The starting design was a 120-residue nanobody directed at a PRD domain-containing protein from Bacillaceae.

Target sequence: MNKLEMNKKLTILLEGQIITKQAYDVTNQTYDFLAAKFNKEPIENSEMFWTHMCMALARIEKGEELEGPSQAVVDDIYQTPYMEEIKEVIEFVKDQLHHEFPKEEQDYFYLHLHGVMENNK

Starting nanobody: QVQLQESGGGLVQAGGSLRLSCAASGRTLGIEIMAWFRQTPGKEREFVAAIMMFYVGTLYADSVKGRLTISRGNAKNTVSLQMNVLKPDDTAVYYCAALLLYWIKNSRYWGQGTQVTVSS

Structure prediction before any mutation:
């Protein structure tokens, strides 16, 4: 997905009041961060991640709770070969959002970002 | 084309509960988000709740947080809105929406709406 295609999706969600302006902005900033990290555009097979991310950021801002993945999924997440890279992305997002991540949200970010790393590294 | 059918609206006393349901049919492949909106006369539709259809994730408007719950139904491409502790201010036409946010074609489909009336 290129940045223009992502922006069209995010605009629909923002205009529908489903996500916040801050979620929209931080998601755009994260696209640029990942594109620089991979040294390429488009970021392949990332469509579902961007939708998850912008909704997750809006939840975090509002303090809404989310049920986390099953313990089996959580255990698999910790075996990702991309642990350091994923941590870097998550810390960037926390800095831009000015929020800590609940554990459940962080677990889902690891799950999605593992897939993004697999498709783009 | 996607068709959306809402059900479960009606008249209820303040403090009561209703359960709305929405079923999507037709070309439902690629529905990424299903959502509820509501509209009172003379106002724009406002967001109520959304749920991701392929992944875990919900989101609520601040005005309904803790009282309304969106969930997937038992049938494929079905969502429900459990509405508890209803207030007169919740009186509106409730619309189901399906969002196809796929990279080639971004489409938003609406149901015909179901009336919810909360009496004092």
């Amino acid at each position: 997905m290129n940045k223009l295609e992502m922006n069209k999706k995010l605009t629909i969600l923002l205009e529908g009041q489903i996500i916040t302006k801050q979620a929209y902005d931080v998601t755009n900033q994260t696209y640029d961060f990942l594109a620089a990290k991979f040294n390429k555009e488009p970021i392949e097979n990332s469509e579902m991640f961007w939708t998850h991310m912008c909704m997750a950021l809006a939840r975090i801002e509002k303090g809404e709770e989310l049920e986390g993945p099953s313990q089996a999924v959580v255990d698999d997440i910790y075996q990702t070969p991309y642990m350091e890279e994923i941590k870097e992305v998550i810390e960037f997002v926390k800095d831009q959002l000015h929020h800590e991540f609940p554990k459940e949200e962080q677990d889902y970010f690891y799950l999605h970002l593992h897939g993004v790393m697999e498709n783009n590294k | 084309q996607v068709q959306l059918q809402e059900s479960g609206g009606g008249l209820v006393q303040a403090g009561g509960s209703l359960r709305l349901s929405c079923a999507a049919s037709g070309r439902t492949l690629g529905i990424e988000i299903m959502a509820w909106f509501r509209q009172t006369p003379g106002k724009e539709r406002e967001f109520v709740a959304a749920i991701m259809m392929f992944y875990v994730g919900t989101l609520y408007a601040d005005s309904v947080k803790g009282r309304l719950t969106i969930s997937r139904g038992n049938a494929k491409n079905t969502v429900s809105l459990q509405m508890n502790v209803l207030k007169p201010d919740d009186t509106a036409v409730y619309y189901c929406a399906a969002l196809l946010l796929y990279w080639i074609k971004n489409s938003r489909y609406w149901g015909q709406g179901t009336q919810v009336t909360v009496s004092s």

Residues are numbered sequentially along each chain, without an antibody numbering scheme. The nanobody lay across a largely helical surface, with CDR2 against target M48, H52, M55 and R59, and CDR1 reaching target K9 and T51. CDR3 met target I12 and L13, while the framework touched the loops bearing target I18 and E64. All structures and binding effects described here were computed, and however reasonable they seem, none was measured.

## Step 1: M52→S/L59→Y

In the nanobody's CDR2, M52 rested against target T51, H52 and M55, and L59 against target I18, A58 and R59. With both mutated, predicted binding was far weaker than for the starting baseline. No reliable pose emerged. Serine may have left a gap or tyrosine crowded its neighbours, but the pair could not distinguish these causes.

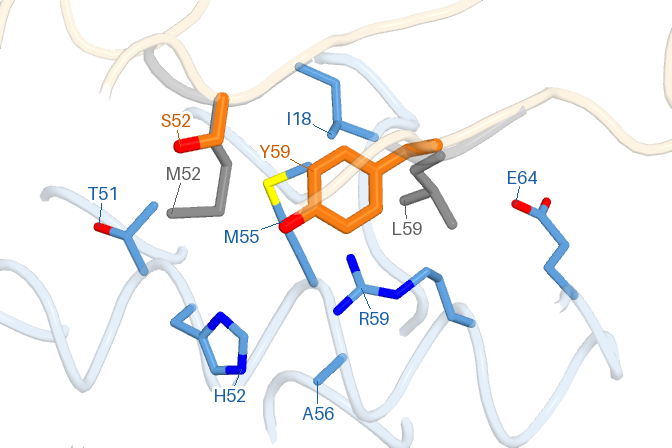
L59→Y and M52→S, overlaid on the earlier pose near target I18, H52, M55 and R59, with old side chains gray, new ones orange and target residues blue. These views use one predicted model apiece and draw its polar contacts as dashes; the text counts only contacts that most of the models share.

## Step 2: Y55→E

Y55 in CDR2 lay against target M48 and H112. Glutamate here was predicted to be highly advantageous, and the variant became the baseline. E55 hydrogen-bonded to target H52 and H112. A carboxylate can accept hydrogen bonds from two histidines at once, which probably suited this site better than an aromatic ring.

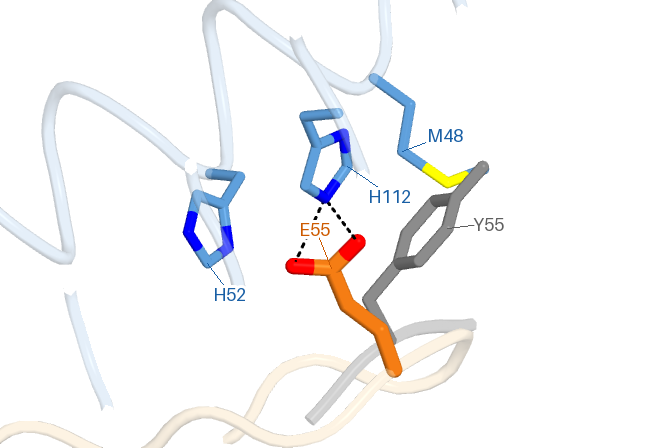
Y55→E with target M48, H52 and H112.

## Step 3: M52→E/Y102→T

M52 contacted target T51, H52 and M55, while Y102 in CDR3 touched target E47. Predicted binding was essentially unchanged, and the baseline stayed. E52 hydrogen-bonded to target H52 and formed a salt bridge with target R59, whereas T102 had no lasting contact. The polar gains may have been offset by lost packing or the cost of burying a charge.

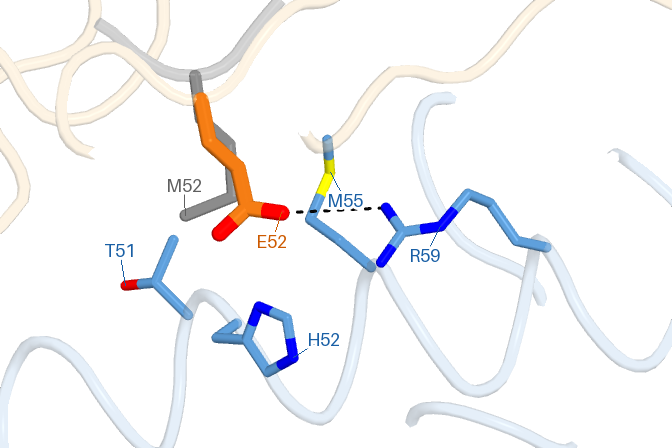
M52→E with target T51, H52, M55 and R59.

## Step 4: E55→I/L59→I

These mutations replaced the glutamate bonded to target H52 and H112 and the leucine beside target A58. The variant was predicted to bind much worse and was set aside. It could not be placed reliably. Isoleucine's side chain cannot hydrogen-bond to histidines, and its branching near the backbone may also have fitted poorly at position 59.

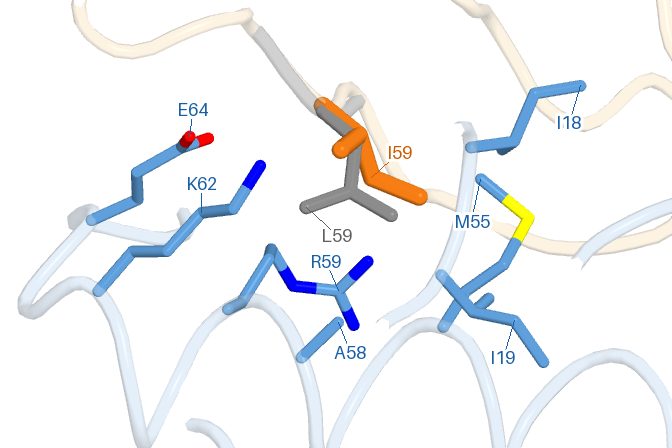
L59→I, overlaid on the earlier pose near target I18, M55, A58 and R59.

## Step 5: V56→I/Y102→F

V56 in CDR2 touched target L66, and Y102 touched target E47. The pair was predicted to be tolerated, without displacing the baseline. Both new residues kept those partners, suggesting that the added methyl group and the missing hydroxyl mattered little.

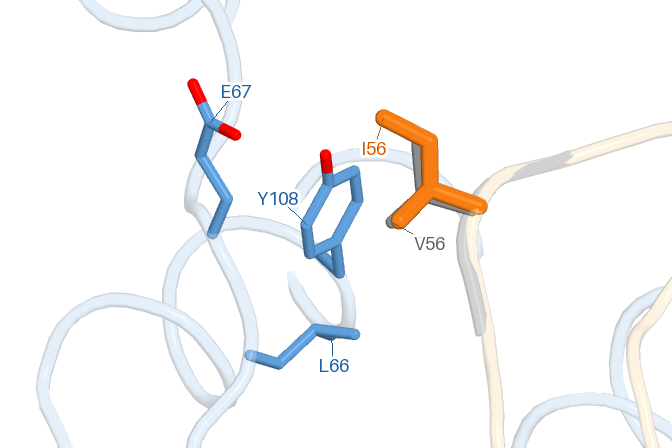
V56→I with target L66, E67 and Y108.

## Step 6: I33→Y/G57→S

I33 in CDR1 leaned on target M55, while G57 in CDR2 only grazed target R59 and L66. The mutations were predicted to be severely damaging and were not kept. The complex had no dependable arrangement. Both added bulk, so crowding at either position was a possible cause.

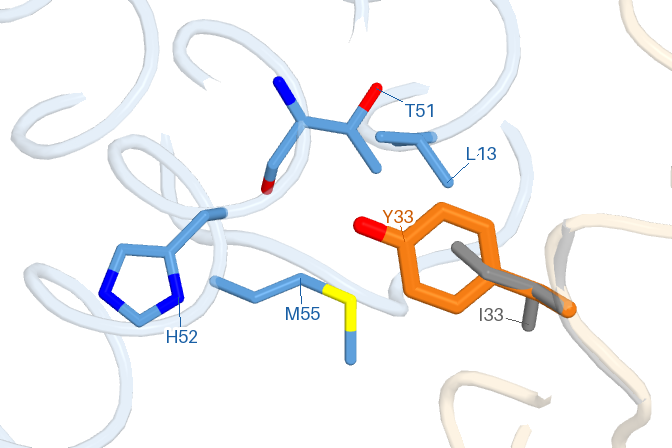
I33→Y, overlaid on the earlier pose near target L13, T51, H52 and M55.

## Step 7: E55→D/W103→S

E55 bonded to target H52 and H112, whereas W103 in CDR3 had no consistent partner. Predicted binding was stronger, and this variant became the baseline. D55 kept both hydrogen bonds and also touched target M48, while S103 made no stable contact. The shorter acid may have fitted more snugly, but removing the tryptophan could also have helped.

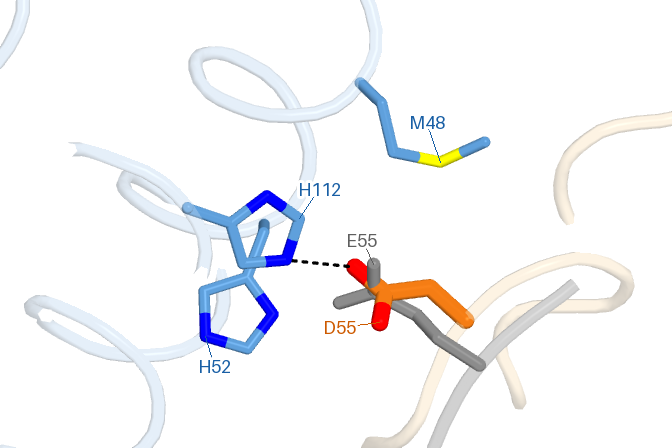
E55→D with target M48, H52 and H112.

## Step 8: D55→F/L59→P

D55 engaged target M48, H52 and H112, and L59 sat among target I18, M55, A58 and R59. Their replacement left predicted binding far weaker, so the baseline held. No convincing pose was found. Phenylalanine removed the carboxylate, and proline may have distorted the backbone between nanobody T58 and Y60, which both made backbone hydrogen bonds to the target.

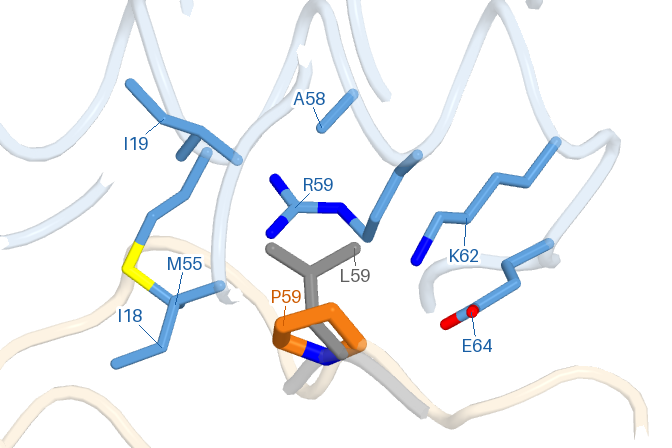
L59→P, overlaid on the earlier pose near target I18, M55, A58 and R59.

## Step 9: G57→Y/L59→E

G57 lay at the edge of target R59 and L66, and L59 covered the patch around target I18 and A58. This variant was predicted to bind far worse and was dropped. Its position on the target was uncertain. A large ring in place of glycine, or a charge on a mostly nonpolar patch, could each have been responsible.

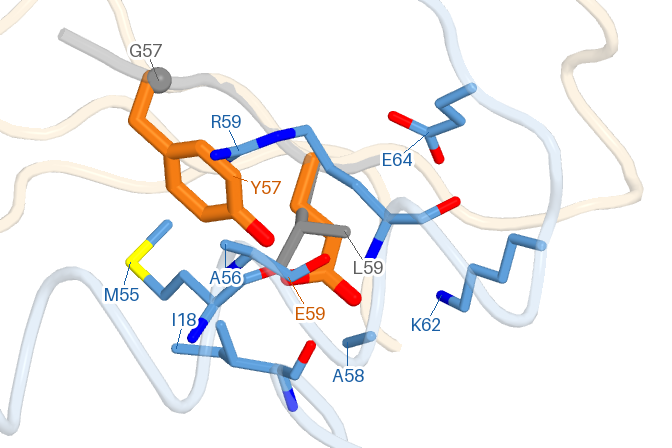
G57→Y and L59→E, overlaid on the earlier pose near target I18, M55, A58 and R59.

## Step 10: G57→R/S107→T

Both original residues made only glancing contacts, G57 with target R59 and L66, and S107 in CDR3 with target I12. The pair was predicted to be very damaging, leaving the baseline in place. No trustworthy pose remained. Arginine was the likelier cause, since it would bring bulk and positive charge close to target R59, although it was not tested alone.

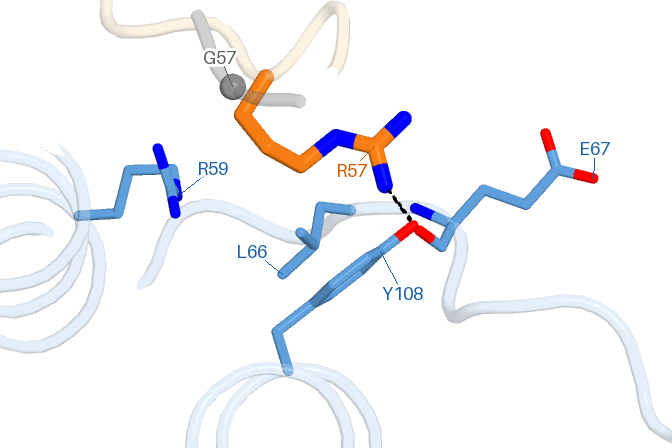
G57→R with target R59, L66, E67 and Y108.

## Step 11: M52→E/V56→G

M52 lay against target T51, H52 and M55, and in this baseline V56 touched target Y108. Predicted binding hardly moved, and neither mutation was retained. E52 again bonded to target H52 and R59, while G56 lost steady contact. Together with step 5, this suggested that the side chain at position 56 contributed little.

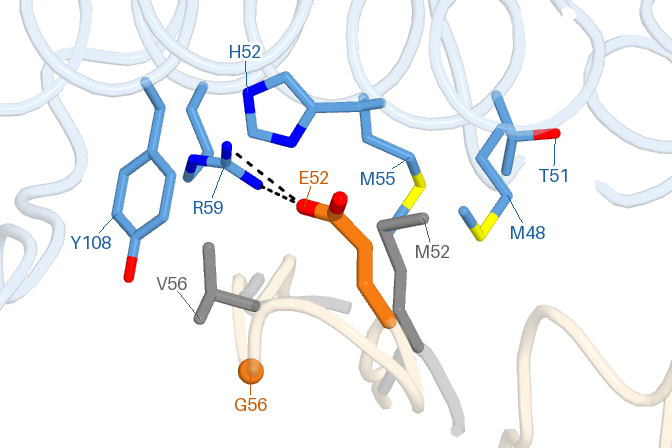
M52→E and V56→G with target H52, M55, R59 and Y108.

## Step 12: M52→S/L99→W

M52 covered target T51, H52 and M55, while L99 in CDR3 scarcely reached target L13 and I18. Predicted binding fell steeply, and the baseline was kept. W99 met target I12 and I18, but S52 retained only a faint contact with target M55. Since glutamate had been tolerated at position 52, side-chain length may have mattered there, though the bulky tryptophan could have shared the blame.

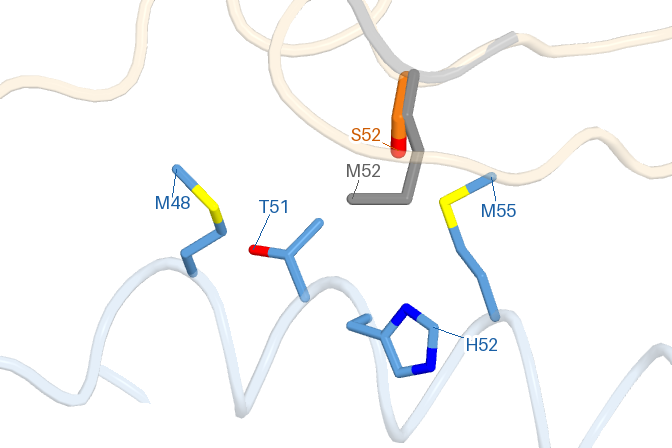
M52→S with target M48, T51, H52 and M55.

## Step 13: E32→L

E32 in CDR1 only brushed target K9 and T51 in this baseline. The leucine variant was predicted to bind worse and was not adopted. L32 gained packing against target M48 and T51, but could not form the salt bridge to K9 or the hydrogen bond to T51 seen in the starting design. Even intermittent polar contacts were apparently worth more here.

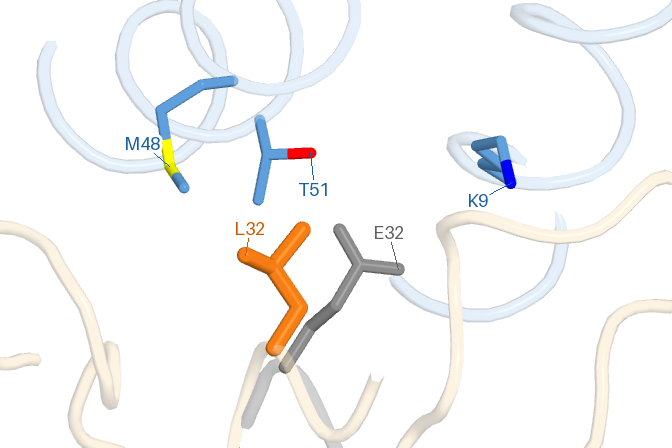
E32→L with target K9, M48 and T51.

## Step 14: G57→D

G57, with its slight contacts to target R59 and L66, was mutated alone. Predicted binding was weaker, so glycine stayed. D57 formed a salt bridge with target R59 and a hydrogen bond to target H52, but nanobody D55 lost its own bond to that histidine. The acids may have competed. More generally, every variant with a side chain at position 57 fared worse, suggesting a need for glycine's small size or backbone freedom.

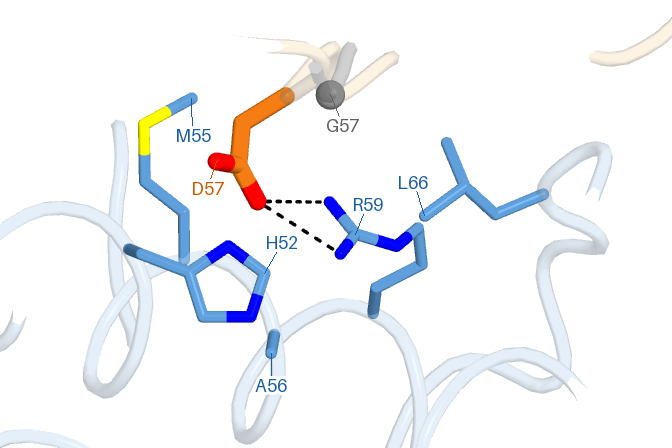
G57→D with target H52, M55, R59 and L66.

## Step 15: D55→E/L101→P

D55 bonded to target H52 and H112, and L101 in CDR3 lay across target K9, I12 and L13. The combination was predicted to be strongly damaging and was discarded. E55 preserved both hydrogen bonds, but P101 touched only target K9. Because glutamate had already served well at position 55, proline was the probable cause, through lost hydrophobic contact or an altered loop.

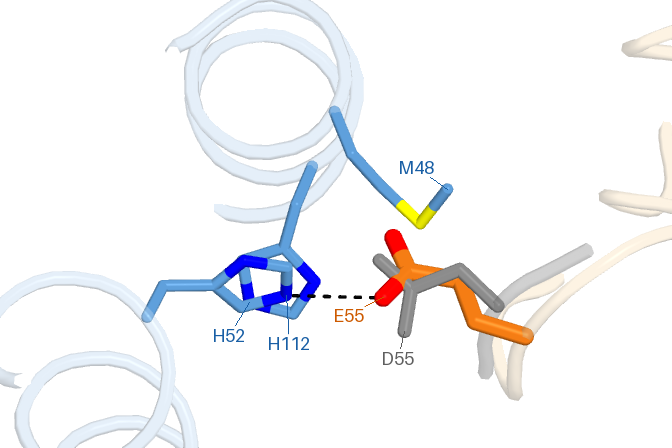
D55→E with target M48, H52 and H112.

## Step 16: L99→Y/Y102→V

L99 made marginal contact with target L13 and I18, and Y102 touched target K9 and E47. This variant was predicted to bind better and became the baseline. Y99 spanned target I12, L13 and I18, while V102 had no regular partner, and several nearby contacts shifted. Fuller coverage of the hydrophobic patch was a plausible explanation, although neither mutation was isolated.

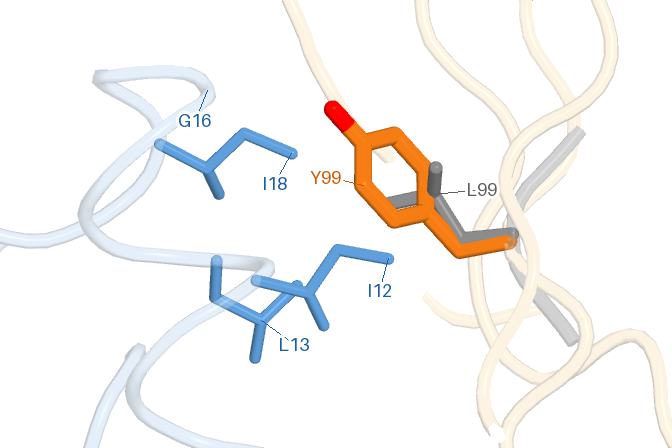
L99→Y with target I12, L13, G16 and I18.

## Step 17: D55→E/N106→V

D55 contacted target M48, H52 and H112, and N106 in CDR3 touched target I12. The mutations were predicted to be tolerated but offered no gain, so the baseline remained. E55 held both histidines, and V106 reached target K8, K9 and I12. Either acid therefore seemed adequate at position 55.

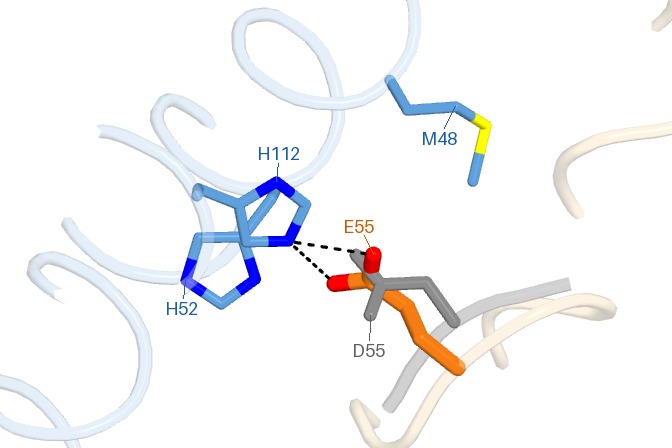
D55→E with target M48, H52 and H112.

## The resulting design

The best design came from step 16 and carried Y55→D/L99→Y/Y102→V/W103→S. It was predicted to bind far better than the starting nanobody, with a confidently modelled interface.

Final nanobody: QVQLQESGGGLVQAGGSLRLSCAASGRTLGIEIMAWFRQTPGKEREFVAAIMMFDVGTLYADSVKGRLTISRGNAKNTVSLQMNVLKPDDTAVYYCAAYLLVSIKNSRYWGQGTQVTVSS

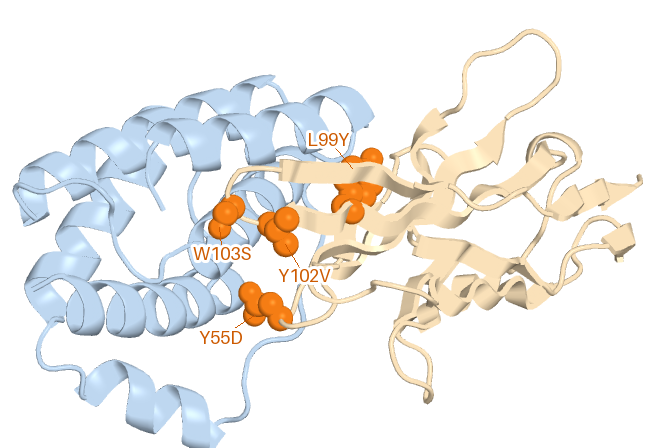
The final complex, with the target pale blue, the nanobody pale orange and side chains that differ from the start as orange spheres.

## What the target wants

The predictions most clearly favored an acid, aspartate or glutamate, at nanobody position 55, bridging target H52 and H112. They also preferred glutamate to leucine at position 32, near target K9 and T51, and glycine to every alternative tried at position 57.

Around these polar contacts, the models favored well-fitted packing. Nanobody I33, L59 and a long side chain at position 52, methionine or glutamate, surrounded target M55, while Y99 and L101 covered the patch around target I12, L13 and I18. This evidence came from paired mutations and was less certain. Backbone hydrogen bonds from nanobody T58 and Y60 to target R59, K62 and E64 completed the CDR2 side. Positions 56, 102, 103 and 106 appeared permissive.

The predictions argued against a nonpolar residue at position 55, serine at 52, tyrosine at 33, proline at 101 and any tested replacement of L59. They also cautioned against valuing a new contact for its own sake, since added packing at position 32 and a new salt bridge at 57 each accompanied weaker predicted binding.